User: The target is a Thoeris anti-defense Tad2 family protein from Leuconostoc, possibly one domain of it: MRNINITEATKKALQSGRGITRPDFIKNTKYGLWFLPTKSTLGYLIIDNKEITPLWQPSANDIIANDWIVYG

The starting antibody Fv is: VH: QVQLVQSGAEVKKPGSSVKVSCKASGGNFRLSIFSWVRQAPGQGLEWMGGIRIVPGDTNYAQKFQGRVTITADESTSTAYMELSSLRSEDTAVYYCARIVLRPPGDEDEYDDRGYIWGQGTTVTVSS VL: QSALTQPASVSASPGQSITISCTGTSSDVEDMDFVSWYQQHPGKAPKLLIFDVSNRASGVSHRFSGSKSGNTASLTISGLQAEDEADYYCASEAYEFSLVFGTGTKVTVL

The predicted pose of the binder on its target:
Amino acid sequence: MRNINITEATKKALQSGRGITRPDFIKNTKYGLWFLPTKSTLGYLIIDNKEITPLWQPSANDIIANDWIVYG
Amino acid sequence: QVQLVQSGAEVKKPGSSVKVSCKASGGNFRLSIFSWVRQAPGQGLEWMGGIRIVPGDTNYAQKFQGRVTITADESTSTAYMELSSLRSEDTAVYYCARIVLRPPGDEDEYDDRGYIWGQGTTVTVSS
Amino acid sequence: QSALTQPASVSASPGQSITISCTGTSSDVEDMDFVSWYQQHPGKAPKLLIFDVSNRASGVSHRFSGSKSGNTASLTISGLQAEDEADYYCASEAYEFSLVFGTGTKVTVL
């Protein structure tokens, strides 16, 4: 997996229709937490197994992180 | 296991419309992308458009914009493609294809992140 | 929409190896991270062989391998067998989950 910033990860995810995550979101949750970008006011969808929640609220640390990967 | 079963062959007149169904089983239907791809006799594969079930957004190839509509029904796990204003050059086999995004429902399907294809639906347009 | 360029045909004898190229035009497929390969026998639907450049789909023989360099993805079939005679298509996931298919390659086993 190639580590990139959130902007690059989001662009690739929109290209592929896939999502984004960071290693900690995978390691620290039961099913691996990941986020599906949308072009709508739904923002990024939070994907937790079968639970889908709109309007992901990233932390500042998430925004500046450079360990984002394309996932899904 | 992911499986796609399409509706049966159709014979249509120019100017009419066709709607092809694609019944999906296996995997998480809501975390799916469906694509519709056609293949004219002796020709290659041509992408027509697709839909992400959630959030419901669509994208259509420019060639088909305005003539194609792709929809889905979660209650029946079925995707649809409707092509209007049919011409003889629309004669082709129409395929639905599906990617299930992680995590899928069945273990044997979630390692495969490419398209799994339906059997195809032959549409013949003749006067 | 542009197609990815593949050779029209490739042939070889049983047991030999072949490589099918798949070359994108510049902008949309520059890194080609999301290339897949499909096998299509006459009258059948395409079958997934390789996804994300180099990952073999479930149940696909290890004789099939994928790679990329620049704007070119490659499918290699080693130990060519009669049942490998088919049409092969690459596809790249592009703008907004669209697909760009390659022009297709007919593989003939001599």
């Amino acid at each position: 997996m190639r580590n990139i910033n959130i902007t690059e990860a989001t662009k690739k995810a929109l290209q592929s229709g896939r999502g984004i995550t960071r290693p900690d979101f995978i390691k620290n949750t039961k099913y691996g937490l990941w986020f599906l970008p949308t072009k709508s006011t739904l923002g990024y969808l939070i994907i937790d197994n079968k639970e889908i929640t709109p309007l992901w609220q990233p932390s500042a640390n998430d925004i500046i992180a450079n360990d984002w990967i394309v996932y899904g | 296991q992911v499986q796609l079963v399409q509706s049966g062959a159709e014979v249509k007149k120019p100017g009419s419309s066709v709607k092809v169904s694609c019944k999906a089983s296996g995997g998480n239907f809501r975390l799916s992308i469906f694509s519709w791809v056609r293949q004219a006799p002796g020709q290659g594969l041509e992408w027509m458009g697709g839909i992400r079930i959630v959030p419901g957004d669509t994208n259509y190839a420019q060639k088909f914009q305005g003539r194609v509509t792709i929809t889905a029904d979660e209650s029946t796990s079925t995707a649809y493609m409707e092509l209007s204003s049919l011409r003889s050059e629309d004669t082709a086999v129409y395929y639905c294809a599906r990617i299930v995004l992680r995590p899928p429902g069945d273990e044997d399907e979630y390692d495969d992140r490419g398209y799994i294809w339906g059997q195809g639906t032959t549409v013949t347009v003749s006067s | 929409q542009s197609a990815l360029t593949q050779p029209a045909s490739v042939s070889a004898s049983p047991g030999q190896s072949i490589t099918i190229s798949c070359t994108g035009t510049s902008s949309d497929v520059e890194d080609m991270d999301f290339v897949s390969w499909y096998q299509q026998h006459p009258g059948k639907a395409p079958k997934l062989l390789i996804f994300d450049v180099s990952n073999r789909a479930s149940g696909v023989s290890h004789r099939f391998s994928g790679s990329k360099s620049g704007n070119t993805a490659s499918l290699t079939i080693s130990g060519l067998q009669a049942e490998d005679e088919a049409d092969y298509y690459c596809a790249s996931e592009a703008y907004e989950f669209s697909l760009v298919f390659g022009t297709g390659t007919k593989v003939t086993v001599l």

Where does it sit?

Advisor: In the model, VL meets the target's Lys12, Gln15, Ser16, Arg18 and Lys39, while VH covers Trp34, Ile47, Ile52, Tyr71 and Gly72. Numbering is sequential along each chain. All structures and binding changes here are computed, not measured.

User: What does VL Phe97Tyr do in the first round?

Advisor: Predicted binding is essentially unchanged. Either CDR-L3 ring rests on the target's Gly17, with the backbone hydrogen-bonded to Gln15, so the hydroxyl seems to add little. The starting design remains the baseline.

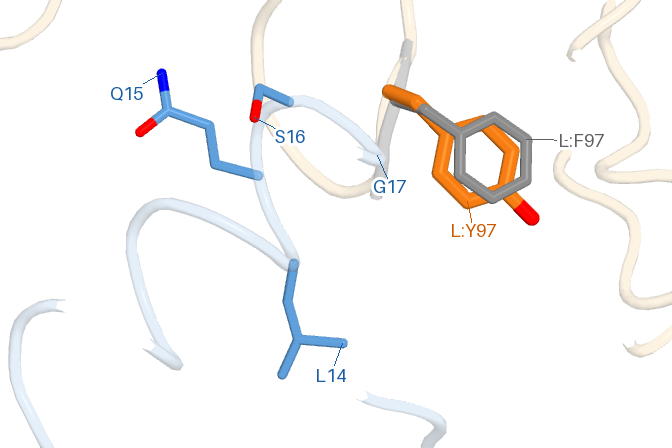
VL Phe97Tyr near target Gln15 and Gly17, with the old side chain gray, the new one orange and target residues blue. In every panel, a dashed line is a polar contact in that particular model; the description keeps to bonds found in a majority of the models.

User: And VH Arg102Lys, in CDR-H3?

Advisor: It makes no clear predicted difference, so arginine stays. Arginine packs against and hydrogen-bonds to the target's Tyr71, while lysine only grazes Trp34 and Gly72, suggesting that bond is dispensable.

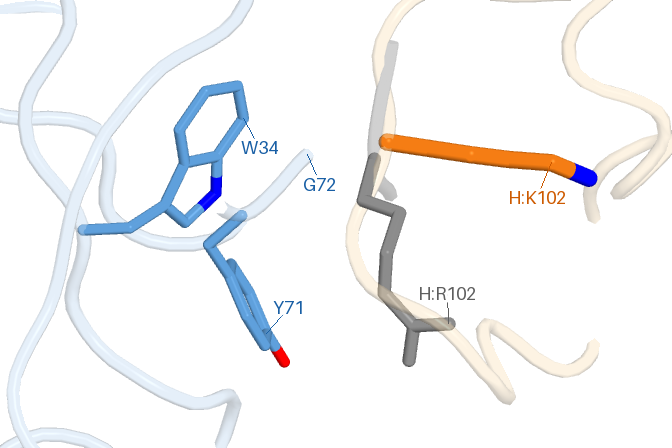
VH Arg102Lys near target Trp34, Tyr71 and Gly72.

User: What about VL Glu96Gln?

Advisor: Binding is predicted to hold steady, and the baseline stands. Glutamine loses the salt bridge to the target's Lys39 but still lies against it, so this charge appears optional.

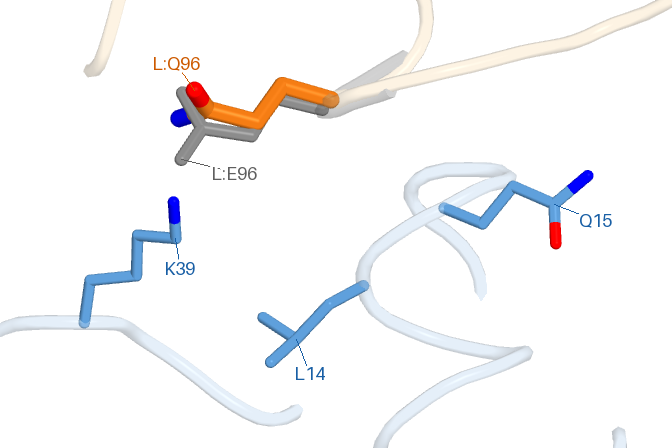
VL Glu96Gln near target Leu14, Gln15 and Lys39.

User: And VL Asp33Lys, in CDR-L1?

Advisor: This is predicted to weaken binding and is dropped. Aspartate forms salt bridges with the target's Arg2 and Lys12, whereas lysine hardly reaches Lys12 and probably meets repulsion. VL Phe34 and Glu93 also lose contacts with the target's Gln15.

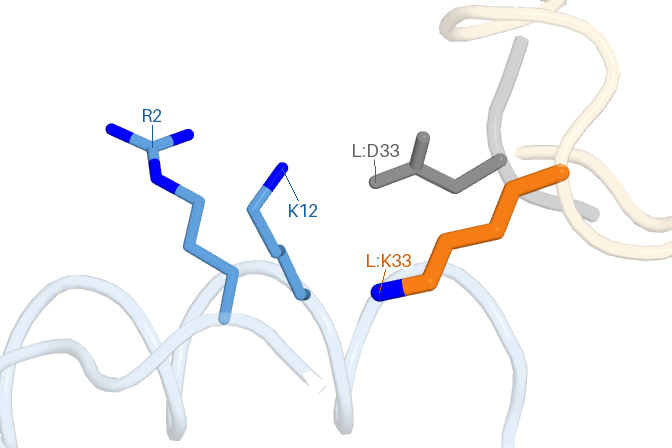
VL Asp33Lys near target Arg2 and Lys12.

User: How about VH Leu101Ile with VL Asp33Pro?

Advisor: The pair is predicted to weaken binding, so neither is kept. Isoleucine preserves leucine's packing on the target's Trp34 and Gly72. Proline gives up both salt bridges, and VL Asp31 loses its own to the target's Lys12. Lost charge pairing is a plausible cause, though the two substitutions cannot be separated.

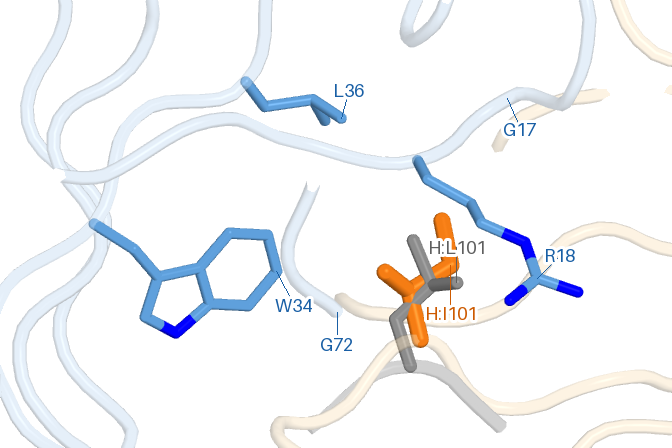
VH Leu101Ile near target Arg18, Trp34 and Gly72.

User: What about VH Val54Ala with VH Pro103Asp?

Advisor: Together they are predicted to strengthen binding, and both enter the baseline. In CDR-H2, alanine largely gives up valine's contact with the target's Ile52, while neighboring VH Pro55 settles against Leu45. In CDR-H3, aspartate accepts a hydrogen bond from the target's Trp34, which proline only brushed. Either substitution could be responsible.

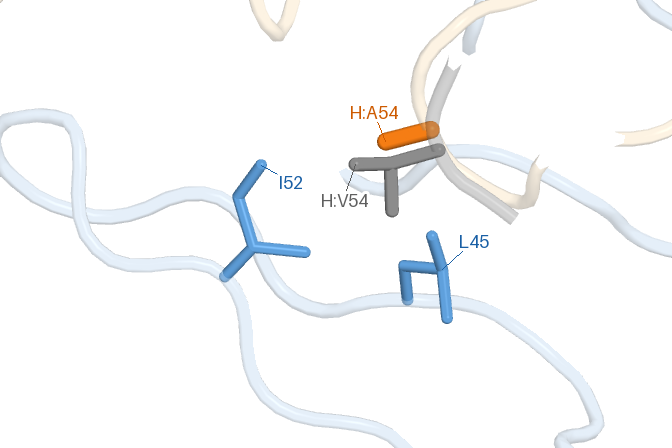
VH Val54Ala near target Leu45 and Ile52.

User: And VH Leu101Glu?

Advisor: It is predicted to weaken binding greatly, so leucine stays. Glutamate still touches the target's Trp34 and Gly72 but loses the packing on Arg18 and forms no salt bridge with it. Partly burying a charge beside tryptophan is probably costly.

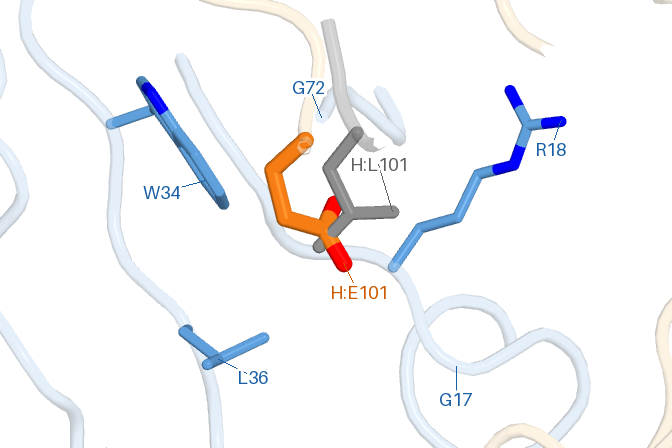
VH Leu101Glu near target Arg18, Trp34 and Gly72.

User: What does VH Arg102Lys do on the current baseline?

Advisor: Here it is predicted to strengthen binding and is carried forward. Both side chains rest on the target's Gly72, but VH Asp106 gains a salt bridge to Lys50. Since the same substitution was neutral earlier, the benefit may depend on how the altered loop sits.

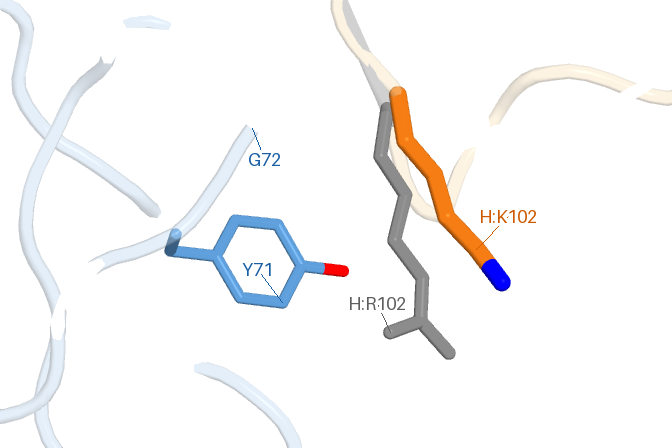
VH Arg102Lys near target Tyr71 and Gly72.

User: And VH Arg113Ile with VL Ser98Phe?

Advisor: The pair is predicted to weaken binding sharply and is discarded. Isoleucine removes a like charge beside the target's Arg18 and packs there, but cannot make arginine's hydrogen bond to the Gly72 backbone. VL position 98 has no lasting target contact either way. The lost bond may matter, though phenylalanine could also disturb its loop.

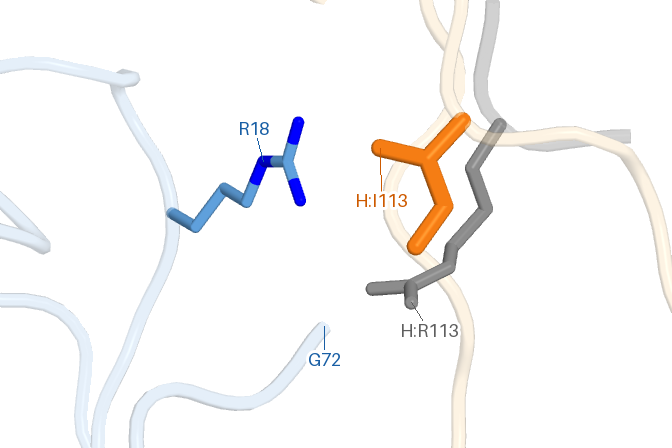
VH Arg113Ile near target Arg18 and Gly72.

User: How about VH Asp103Phe with VL Asp52Glu?

Advisor: This combination is predicted to weaken binding, leaving the baseline in place. Phenylalanine keeps contact with the target's Lys50 but loses the hydrogen bond to Trp34. In CDR-L2, the longer glutamate loses the salt bridge to the target's Arg18. VH Asp106 also loses its bridge, so no single cause stands out.

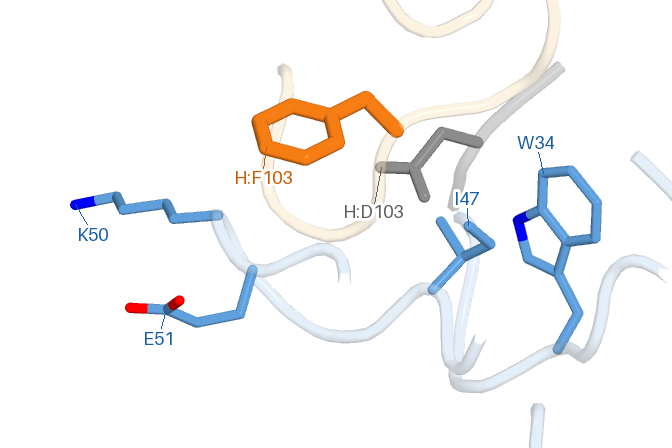
VH Asp103Phe near target Trp34, Ile47 and Lys50.

User: What about VL Glu93Phe?

Advisor: It is predicted to strengthen binding and joins the baseline. Glutamate touches the target's Ser16 and pairs with Arg18. Phenylalanine covers both Gln15 and Ser16, its backbone hydrogen-bonds to Gln15, and VL Phe97 gains a backbone bond to Leu14. A closer fit along this target helix seems to outweigh the lost salt bridge.

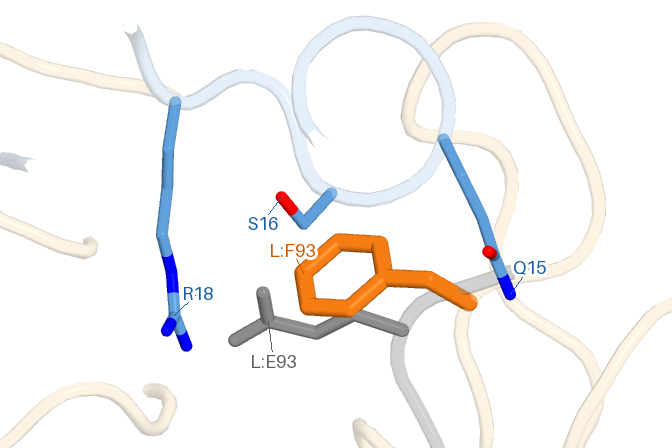
VL Glu93Phe near target Gln15, Ser16 and Arg18.

User: And VL Asp31Leu?

Advisor: Predicted binding hardly moves, and aspartate is retained. Leucine loses a salt bridge to the target's Lys12 and a backbone hydrogen bond to Gln15. Perhaps VL Asp33 is partner enough for that lysine.

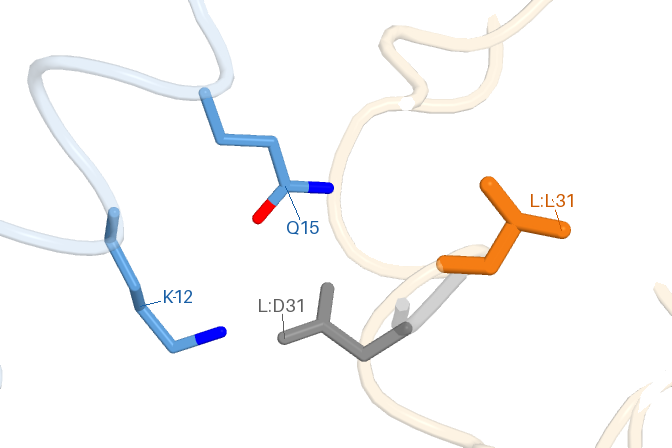
VL Asp31Leu near target Lys12 and Gln15.

User: What does VL Asp52Gly do?

Advisor: The substitution is predicted to weaken binding and is not adopted. The salt bridge to the target's Arg18 disappears, and VH Arg113 and VL Phe34 stop packing on that arginine. Aspartate may hold it in position for both.

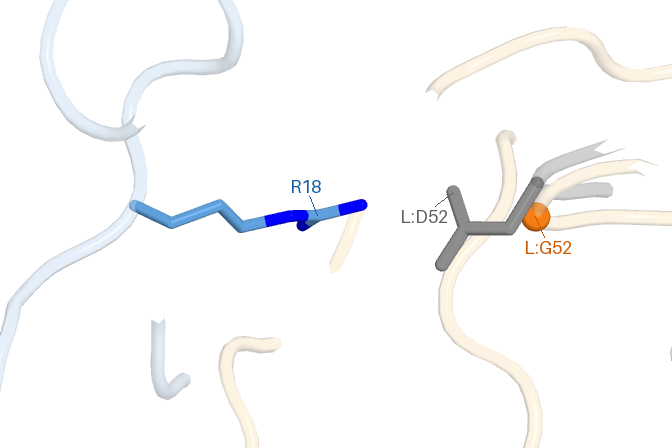
VL Asp52Gly near target Arg18.

User: And VL Ala94Gln?

Advisor: No real change is predicted, so alanine stays. Both residues only skim the target's Gln15, and the longer side chain finds no new partner.

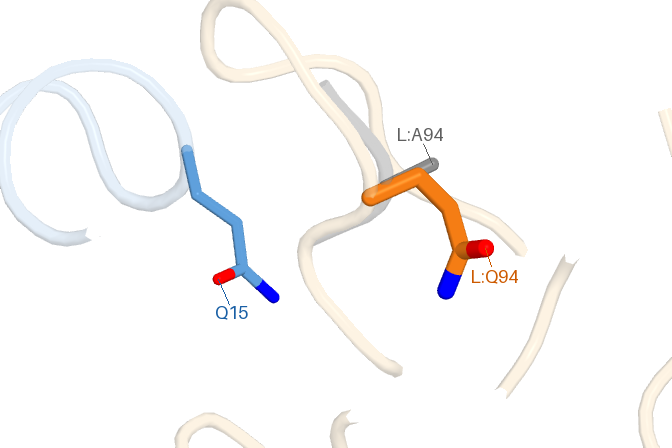
VL Ala94Gln near target Gln15.

User: What about VH Lys102Pro?

Advisor: Proline is predicted to weaken binding, so lysine remains. Lysine scarcely touches the target, while proline packs on its Tyr31, Trp34, Tyr71 and Gly72 and makes a backbone hydrogen bond to Trp34. However, VH Leu101 and Arg113 lose their hold on the target's Gly72. The rigid ring may reshape the loop at their expense.

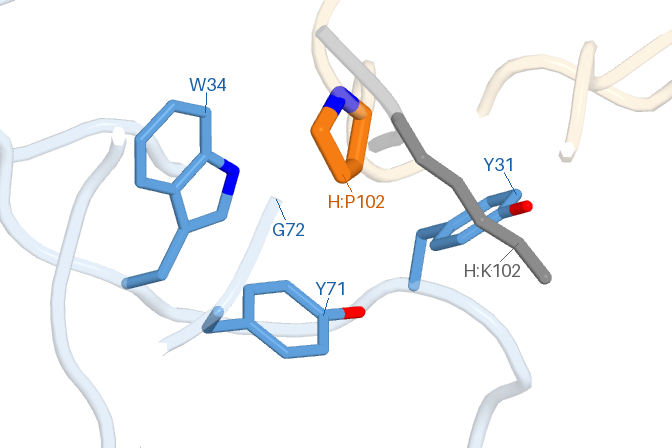
VH Lys102Pro near target Tyr31, Trp34, Tyr71 and Gly72.

User: And VL Tyr95Leu?

Advisor: Binding is predicted to stay about level, and tyrosine is kept. It only brushes the target's Leu14 and Gln15, so little seems lost when leucine makes no stable contact.

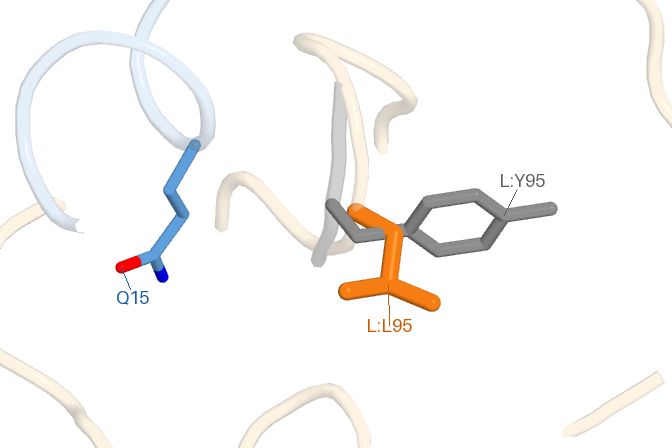
VL Tyr95Leu near target Gln15.

User: Which design comes out best overall?

Advisor: The one carrying VH Val54Ala, Arg102Lys and Pro103Asp with VL Glu93Phe. It is predicted to bind far more strongly than the start, with a confidently modelled interface.

Its sequence is: VH: QVQLVQSGAEVKKPGSSVKVSCKASGGNFRLSIFSWVRQAPGQGLEWMGGIRIAPGDTNYAQKFQGRVTITADESTSTAYMELSSLRSEDTAVYYCARIVLKDPGDEDEYDDRGYIWGQGTTVTVSS VL: QSALTQPASVSASPGQSITISCTGTSSDVEDMDFVSWYQQHPGKAPKLLIFDVSNRASGVSHRFSGSKSGNTASLTISGLQAEDEADYYCASFAYEFSLVFGTGTKVTVL

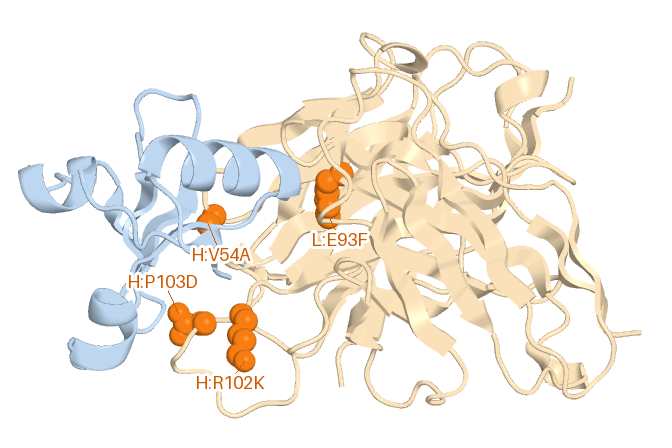
The whole complex, with the target pale blue, the binder pale orange and side chains that differ from the start as orange spheres.

User: What does this target want from a binder?

Advisor: The predictions favor aspartates at VL 33 and 52, facing the target's Lys12 and Arg18, and phenylalanine at VL 93 over Gln15 and Ser16. In VH, they favor hydrophobic leucine at 101 against the target's Trp34 and Gly72, followed by lysine at 102. With less certainty, because they changed only in pairs, they favor a small residue at VH 54, aspartate at VH 103 bonding to the target's Trp34, and arginine at VH 113 reaching its Gly72.

They disfavor an acid at VH 101, proline at VH 102, a positive charge at VL 33 and loss of the side chain at VL 52. VL 31 and 94 through 97 tolerate the substitutions tried, so not every modelled salt bridge needs preserving.